Mutating a minibinder against conjugal transfer protein TraD

The target is conjugal transfer protein TraD from Pseudomonadota, possibly a single domain of it: MRAWQVKRRERTRQLIELGGLVAKADLIELTGDDRAVILGLLVEAAAKLRGETREQQLLLWRRRGKRAFEDSPAPGSNGIFTSTV

The starting minibinder is: DSFEEEFEAFVESLVADVVAAGGDTRKIRRVVEKYRDEFIELGGSEEELDELLDVLIDAVDYSKEEGFNDSQFAAIIYIAAYAFLYDVLIDN

Computed backbone of the complex, before any changes:
């Protein structure tokens, strides 16, 4: 695999993992996969990080995210996806 | 834009078939083979088709590690396919 192919695959993996955070937050189902709504909530979050409470917001969200990671389903969950015919 | 419409339709059709294949790597390989001719017609290469398969398997592996349900899995497959195919077919 050439160097530029490796970089493309790594970029794609990063995007997959970022999308995975949206999935873990249950935002796909909760918004009905409404991309305008998802973008809007991210814009609002970014606005808070530009404000005077940035450090408090980051600390709060880090703690919340750590709990969300810990509440994930058991690792190595084979067979979650069923074949359809 | 006609090409953009063809691209979007290609991505949606491919994703639907990969999601239907679930986490079965052999079925996913058959899906990618099914789309070979169309992918080449849209400007892709044989090497890039192999990379697409790798990206789809990466997305499946990630979804299994995270324990995602069917809806979450479908979203991850869409992101992987769209990001890769956009880079290869649109932003080349």
């Amino acid at each position: 695999m050439r160097a530029w192919q490796v970089k493309r695959r790594e970029r794609t993996r990063q995007l997959i993992e970022l999308g995975g955070l949206v999935a873990k937050a249950d935002l796909i189902e909760l918004t009905g996969d409404d991309r305008a709504v998802i973008l809007g909530l991210l814009v609002e979050a970014a606005a808070k990080l530009r404000g005077e409470t940035r450090e408090q917001q980051l600390l709060l969200w880090r703690r919340r995210g750590k709990r969300a990671f810990e509440d994930s389903p058991a690792p190595g969950s084979n067979g979650i996806f069923t074949s359809t015919v | 834009d006609s090409f953009e419409e063809e691209f979007e339709a290609f991505v949606e059709s491919l994703v639907a078939d990969v999601v239907a294949a679930g986490g079965d790597t052999r079925k996913i390989r058959r899906v990618v083979e099914k789309y070979r001719d169309e992918f080449i017609e849209l400007g892709g290469s044989e090497e890039e088709l192999d990379e697409l398969l790798d990206v789809l398997i990466d997305a499946v592996d990630y979804s299994k590690e995270e324990g995602f349900n069917d809806s979450q899995f479908a979203a991850i497959i869409y992101i992987a396919a769209y990001a890769f195919l956009y880079d290869v077919l649109i932003d080349n």

All structures here are computed models, and the binding outcomes drawn from them are predictions, not measurements.

Candidate 1. Due to K64Y, the predicted interaction is reinforced relative to the starting design. K64, in the binder's third helix, lies against target F81. Tyrosine keeps that contact, extends it to target P75 and G76, and forms a backbone-to-backbone hydrogen bond with G76. A broad ring probably suits this proline and aromatic surface better than a flexible, charged chain. Nearby, binder F68 gains a backbone hydrogen bond to target N78, and binder F73 meets target I80. This becomes the running best.

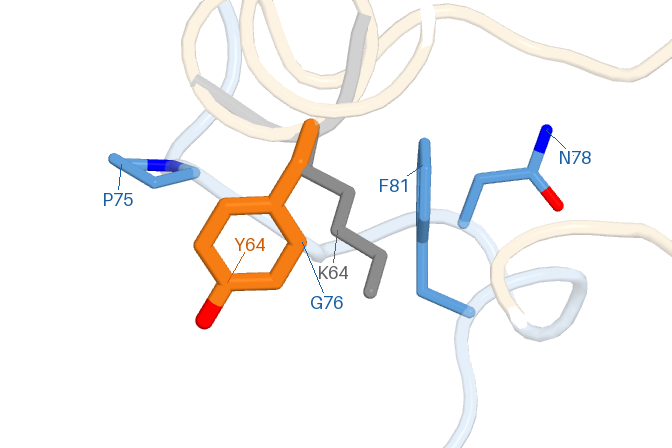
K64Y with target P75, G76, N78 and F81; close-ups show the old side chain in gray, the new one in orange and target residues in blue. Throughout, dashed lines are the polar contacts of just the one model drawn; the text counts only contacts that most of the models share.

Candidate 2. The G23R/E66Y/Y78F variant is built from the running best, and is predicted to be much the weaker binder. Beforehand, loop residue G23 grazes target I80 and F81, E66 in helix 3 forms a salt bridge with target K24, and Y78 in helix 4 just reaches target R35. The variant cannot be placed reliably on the target, so its contacts are unknown. Losing the charge pair is one plausible cause, but no mutation is isolated. All are dropped.

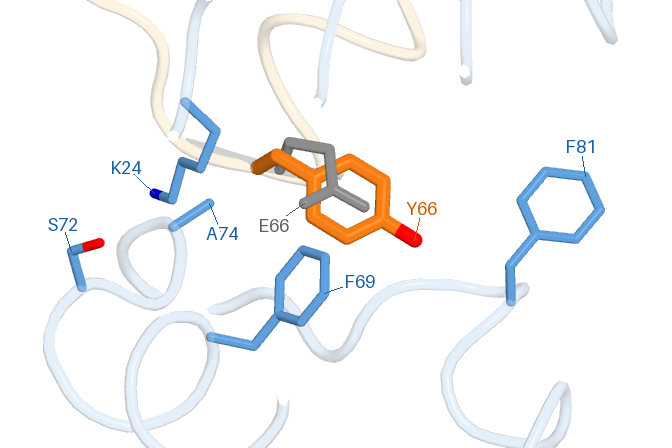
E66Y with target K24, F69, S72, A74 and F81.

Candidate 3. As long as G23I/E47R/V55Y is included, the binder is expected to underperform the running best badly. In helix 3, E47 pairs with target R2 and hydrogen-bonds to target Q5, while V55 rests on target T12. No trustworthy complex emerges after the change. Arginine may repel R2, tyrosine may be too large beside T12, or the binder's loop may need the flexibility of G23. The running best stays.

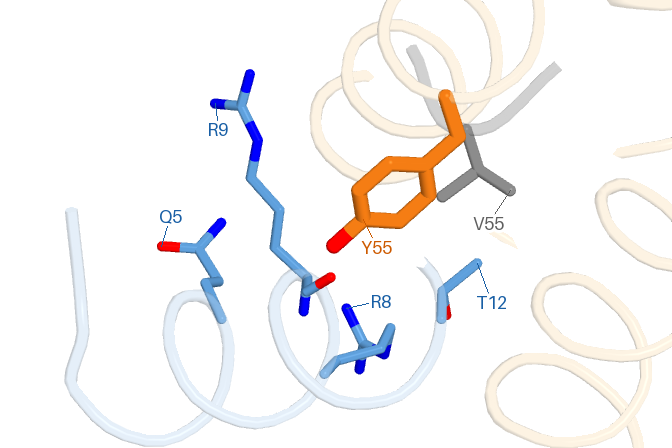
V55Y with target Q5, R8, R9 and T12.

Candidate 4. Due to E65A/S71R, the modelled interaction is strengthened. Position 65 in helix 3 only brushes target P75 with either side chain. In helix 4, S71 hardly reaches target I28, whereas R71 lies against both I28 and E29. Arginine's long stem can cover a hydrophobic neighbor, and its charge may suit the nearby acid, though no salt bridge is seen. Binder G67 and N69 also engage target N78, by a backbone hydrogen bond and packing respectively. The credit cannot be divided, and both mutations carry forward.

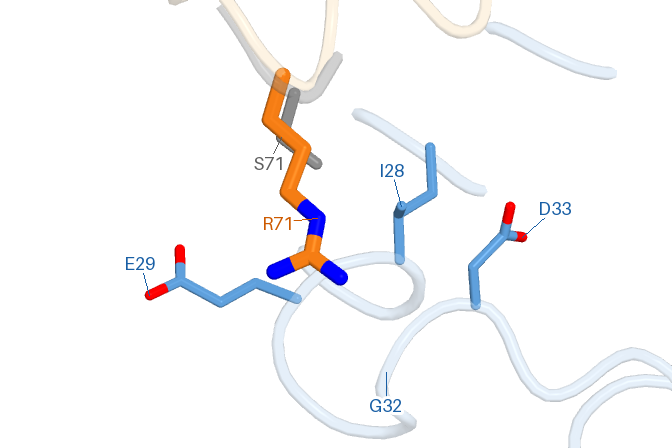
S71R with target I28, E29, G32 and D33.

Candidate 5. Built from the running best, the I76V/V88P variant is a far weaker binder in the prediction. Both sites are in helix 4, where I76 skims target I16, G19 and G20, and V88 leans on target R8. The variant's binding position is too uncertain to interpret. Proline lacks the amide hydrogen used in helical bonding and may distort the end of the helix, while the smaller valine may leave a gap. Neither is kept.

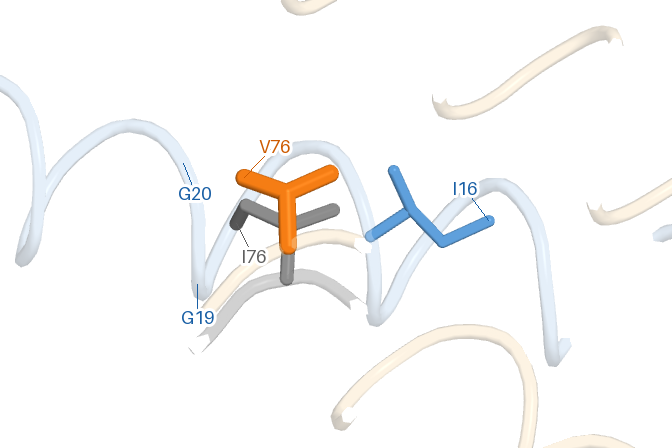
I76V with target I16, G19 and G20.

Candidate 6. With Y78R included, the binder is predicted to track the running best closely. The helix 4 tyrosine has only marginal contact with target R35, and arginine puts a like charge close to it. That looks unfavorable, but perhaps these long side chains can turn toward solvent and ease the repulsion. The mutation is not adopted here.

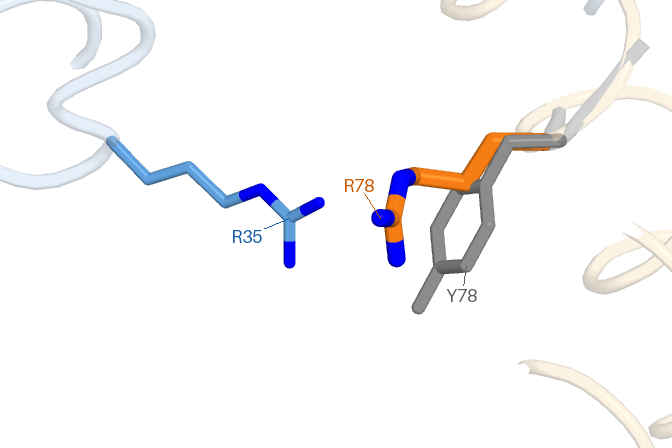
Y78R with target R35.

Candidate 7. Due to E47L/D54Y/Y62L/F73L, the predicted interaction is severely undermined. Along helix 3, E47 hydrogen-bonds to target Q5, D54 forms a salt bridge with target R9, and Y62 covers target I16, E17 and G20. F73 in helix 4 sits against target I80 and F81. The variant has no dependable docking arrangement. Stripping out acids and replacing established aromatic contacts could spoil both charge and shape matching, but the individual costs are unknown. The set is discarded.

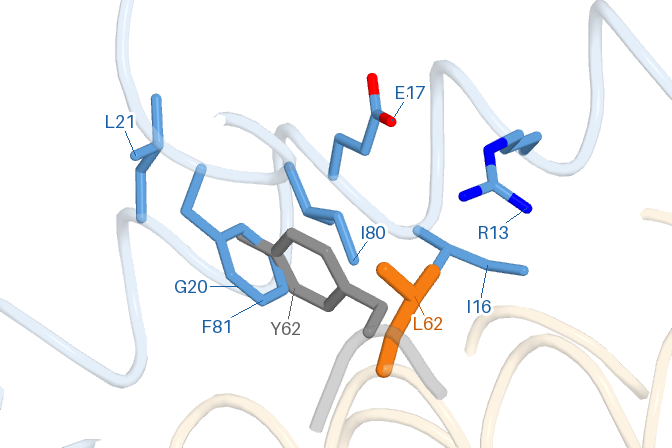
Y62L with target residues including R13, I16, E17, G20 and L21.

Candidate 8. The R26E variant, made from the running best, is predicted to be neither stronger nor weaker. This helix 2 position makes no lasting contact with the target as arginine or as glutamate, which probably explains why even a charge reversal goes unnoticed. The binder keeps R26.

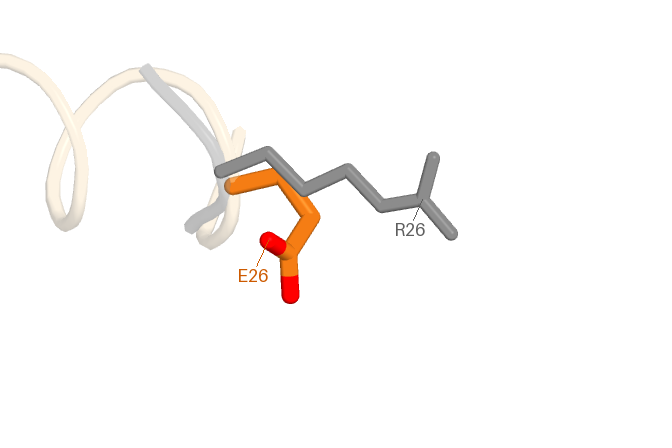
R26E, with no target residue close enough to draw.

Candidate 9. As long as it carries F3Y/V55A/Y78R/I79V, the binder is expected to outbind the running best. Position 3 in helix 1 stays off the interface. In helix 3, V55A trades packing on target T12 for light contact with T12 and I16. In helix 4, R78 again sits near target R35, and I79V shifts from target L15 and G19 to L15 and I16. Binder E48 gains a salt bridge with target R8, and binder D58 and A83 settle against target R13 and L15 respectively. Packing is lost between binder F73 and target F81, and between binder D87 and target R8. Smaller side chains may let the helices seat more snugly, though that idea is not tested separately. All four mutations carry forward.

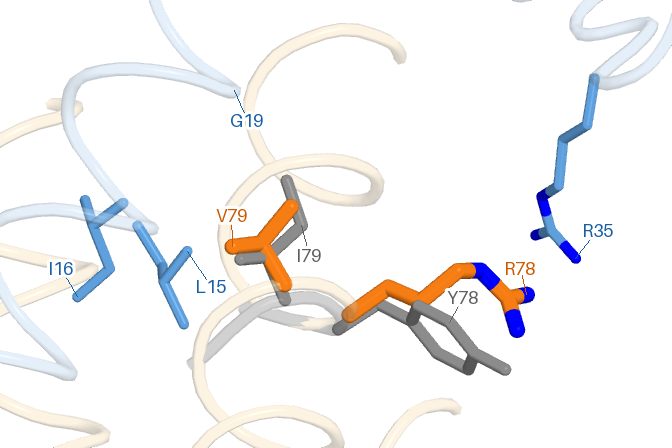
I79V and Y78R with target L15, I16, G19 and R35.

Candidate 10. With I40L, the computed interaction is essentially undisturbed. Neither side chain at this helix 2 site holds a contact with the target, and exchanging similar hydrophobic residues presumably changes little within the binder. I40 stays.

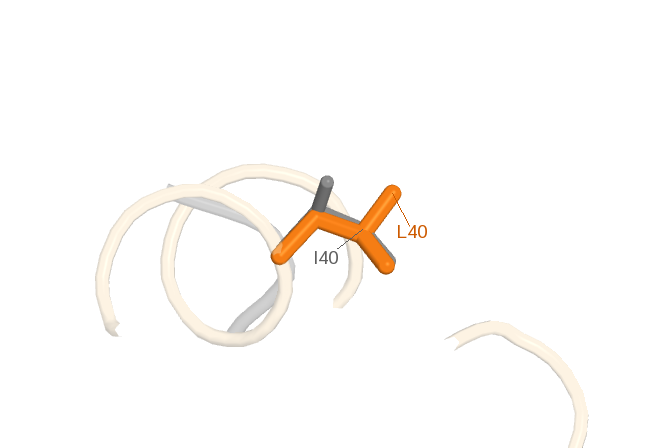
I40L, with no target residue near enough to show.

Candidate 11. The E51Q/S63F/Y64W variant comes from the running best, and is modelled as the weaker binder by a wide margin. In helix 3, E51 hydrogen-bonds to target Q5 and pairs with target R8, S63 brushes target F81, and Y64 fits against target P75, G76 and F81. No reliable bound structure is available for the variant. Glutamine cannot form the salt bridge, and added bulk at 63 and 64 may crowd the target loop, so either effect could contribute. None is retained.

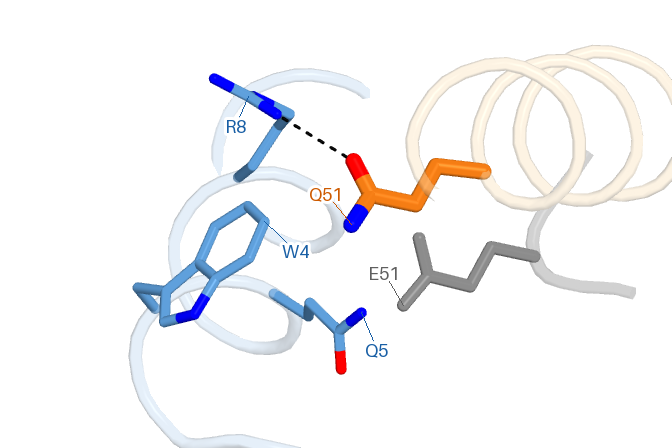
E51Q with target W4, Q5 and R8.

Candidate 12. Provided D1S/A59G/D70A is included, the binder is predicted to outbind the running best. Its first residue stays clear of the target, and position 59 in helix 3 grazes target I16 before and after. In helix 4, D70 lies against target I80, which A70 only skims. Binder F73 regains its packing on target F81, while binder E48 loses its salt bridge with target R8. Removing a charge beside the hydrophobic I80 may help, but the contacts do not clearly explain the gain. All three mutations join the running best.

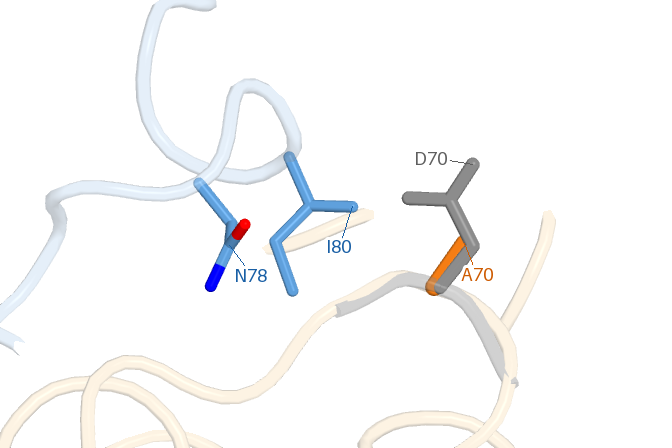
D70A with target N78 and I80.

Candidate 13. Due to E48S/Y62L/E66D, all in helix 3, the predicted interaction is greatly weakened. Position 48 remains at the fringe of target R8, and D66 preserves the salt bridge with target K24. The clearest change is at 62, where tyrosine spans target I16, E17 and G20 but leucine reaches only I16. Binder I76 gains contact with target G19, and binder A75 loses target I28. The missing ring is a reasonable suspect, since Y62L also appears in candidate 7, but neither candidate isolates it. The set is dropped.

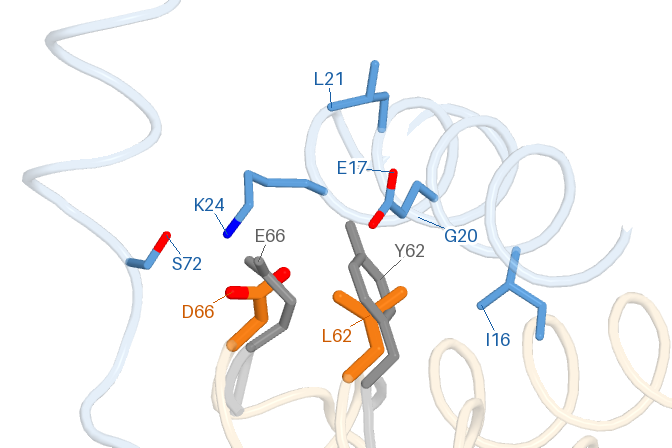
Y62L and E66D with target I16, E17, G20, L21, K24 and S72.

Candidate 14. The E66K variant is built from the running best, and its predicted binding is far weaker. The helix 3 glutamate pairs with target K24, whereas lysine gives up that bridge and lies against target F69. Other contacts go too: binder Y62 with target G20, binder F68 with target A23, and the backbone hydrogen bond from binder Y64 to target G76. This lone mutation suggests that charge matching with K24 helps hold the surrounding interface in place. E66 stays.

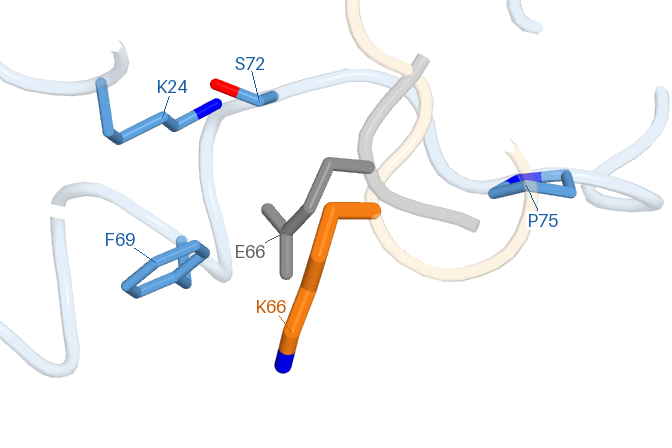
E66K with target K24, F69, S72 and P75.

Candidate 15. As long as A65K/E66G/A70L is present, the binder is expected to fall far short of the running best. In helix 3, G66 offers target K24 a backbone hydrogen bond in place of the salt bridge. K65 and, in helix 4, L70 lose the alanines' faint contacts with target P75 and I80. Binder G67 no longer bonds to target N78, and binder A75 leaves target I28. The missing acid fits the result of candidate 14, although the other mutations may contribute. None carries forward.

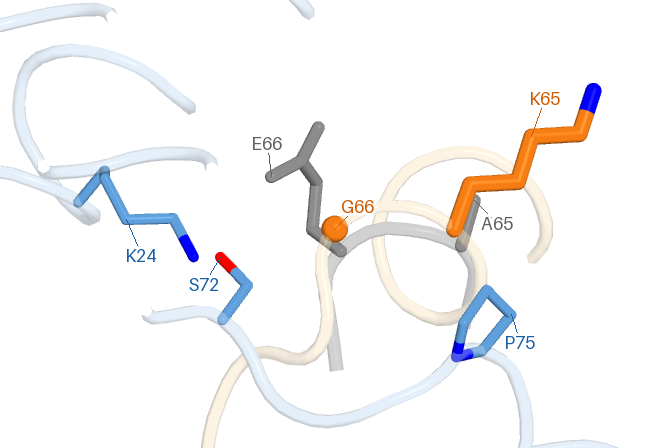
E66G and A65K with target K24, S72 and P75.

Candidate 16. After D24E/E48D/E51D, the modelled interaction is about unchanged. Loop residue 24 loses a glancing contact with target T84. In helix 3, D48 forms a salt bridge with target R8, which E48 scarcely reaches. D51 keeps its bridge to R8 and hydrogen-bonds to target Q5 instead of packing against it. Binder D87 loses its own bridge to R8, so the acids appear simply to exchange roles. The running best is unchanged.

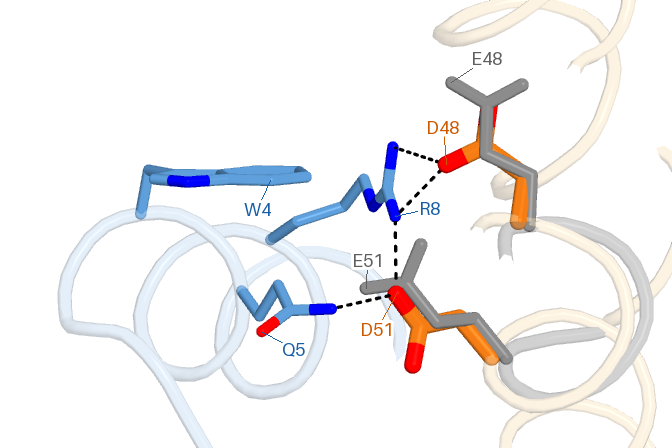
E51D and E48D with target W4, Q5 and R8.

The overall best is candidate 12, carrying D1S/F3Y/V55A/A59G/K64Y/E65A/D70A/S71R/Y78R/I79V. It is predicted to bind far better than the starting design, with a confidently modelled interface.

Its sequence is: SSYEEEFEAFVESLVADVVAAGGDTRKIRRVVEKYRDEFIELGGSEEELDELLDALIDGVDYSYAEGFNARQFAAIIRVAAYAFLYDVLIDN

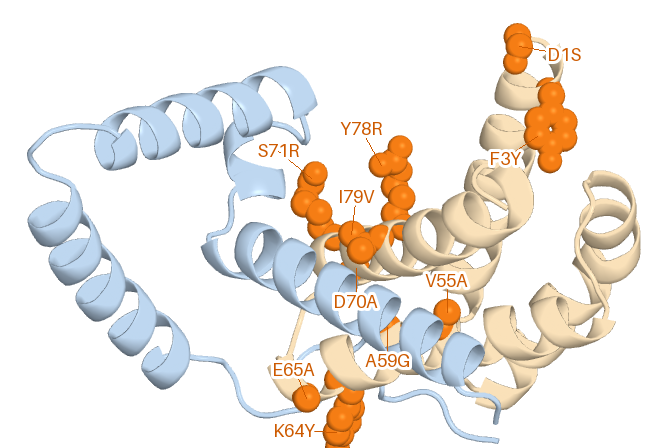
The final complex, with the target in pale blue, the binder in pale orange and side chains that differ from the start as orange spheres.

For this target, the predictions favor acids facing its basic residues: binder E47 at target R2, E51 and D87 at R8, D54 at R9, D58 at R9 and R13, and E66 at K24. The evidence is most direct for E66. Around target R8, shorter acids at binder positions 48 and 51 appear acceptable.

They also favor aromatic side chains at the end of helix 3 and just beyond. Binder Y62 and F68 cover the target helix around G20, while binder Y64 and F73 meet the target loop around P75, I80 and F81, supported by backbone hydrogen bonds to target G76 and N78. Compact binder residues at 55, 59, 79, 80 and 83 suit the surface formed by target T12, L15 and I16, and the binder's long R71 reaches target I28 and E29. The mutations behind these last preferences arrive in groups, so they are less certain.

The clearest thing to avoid is a positive charge at binder position 66. On the evidence of combined mutations, the predictions also disfavor removing interface acids, replacing Y62 with leucine, adding bulk at 23, 55 or 63, and putting proline in helix 4. Changes at binder positions 26 and 40, away from the interface, offer no predicted gain.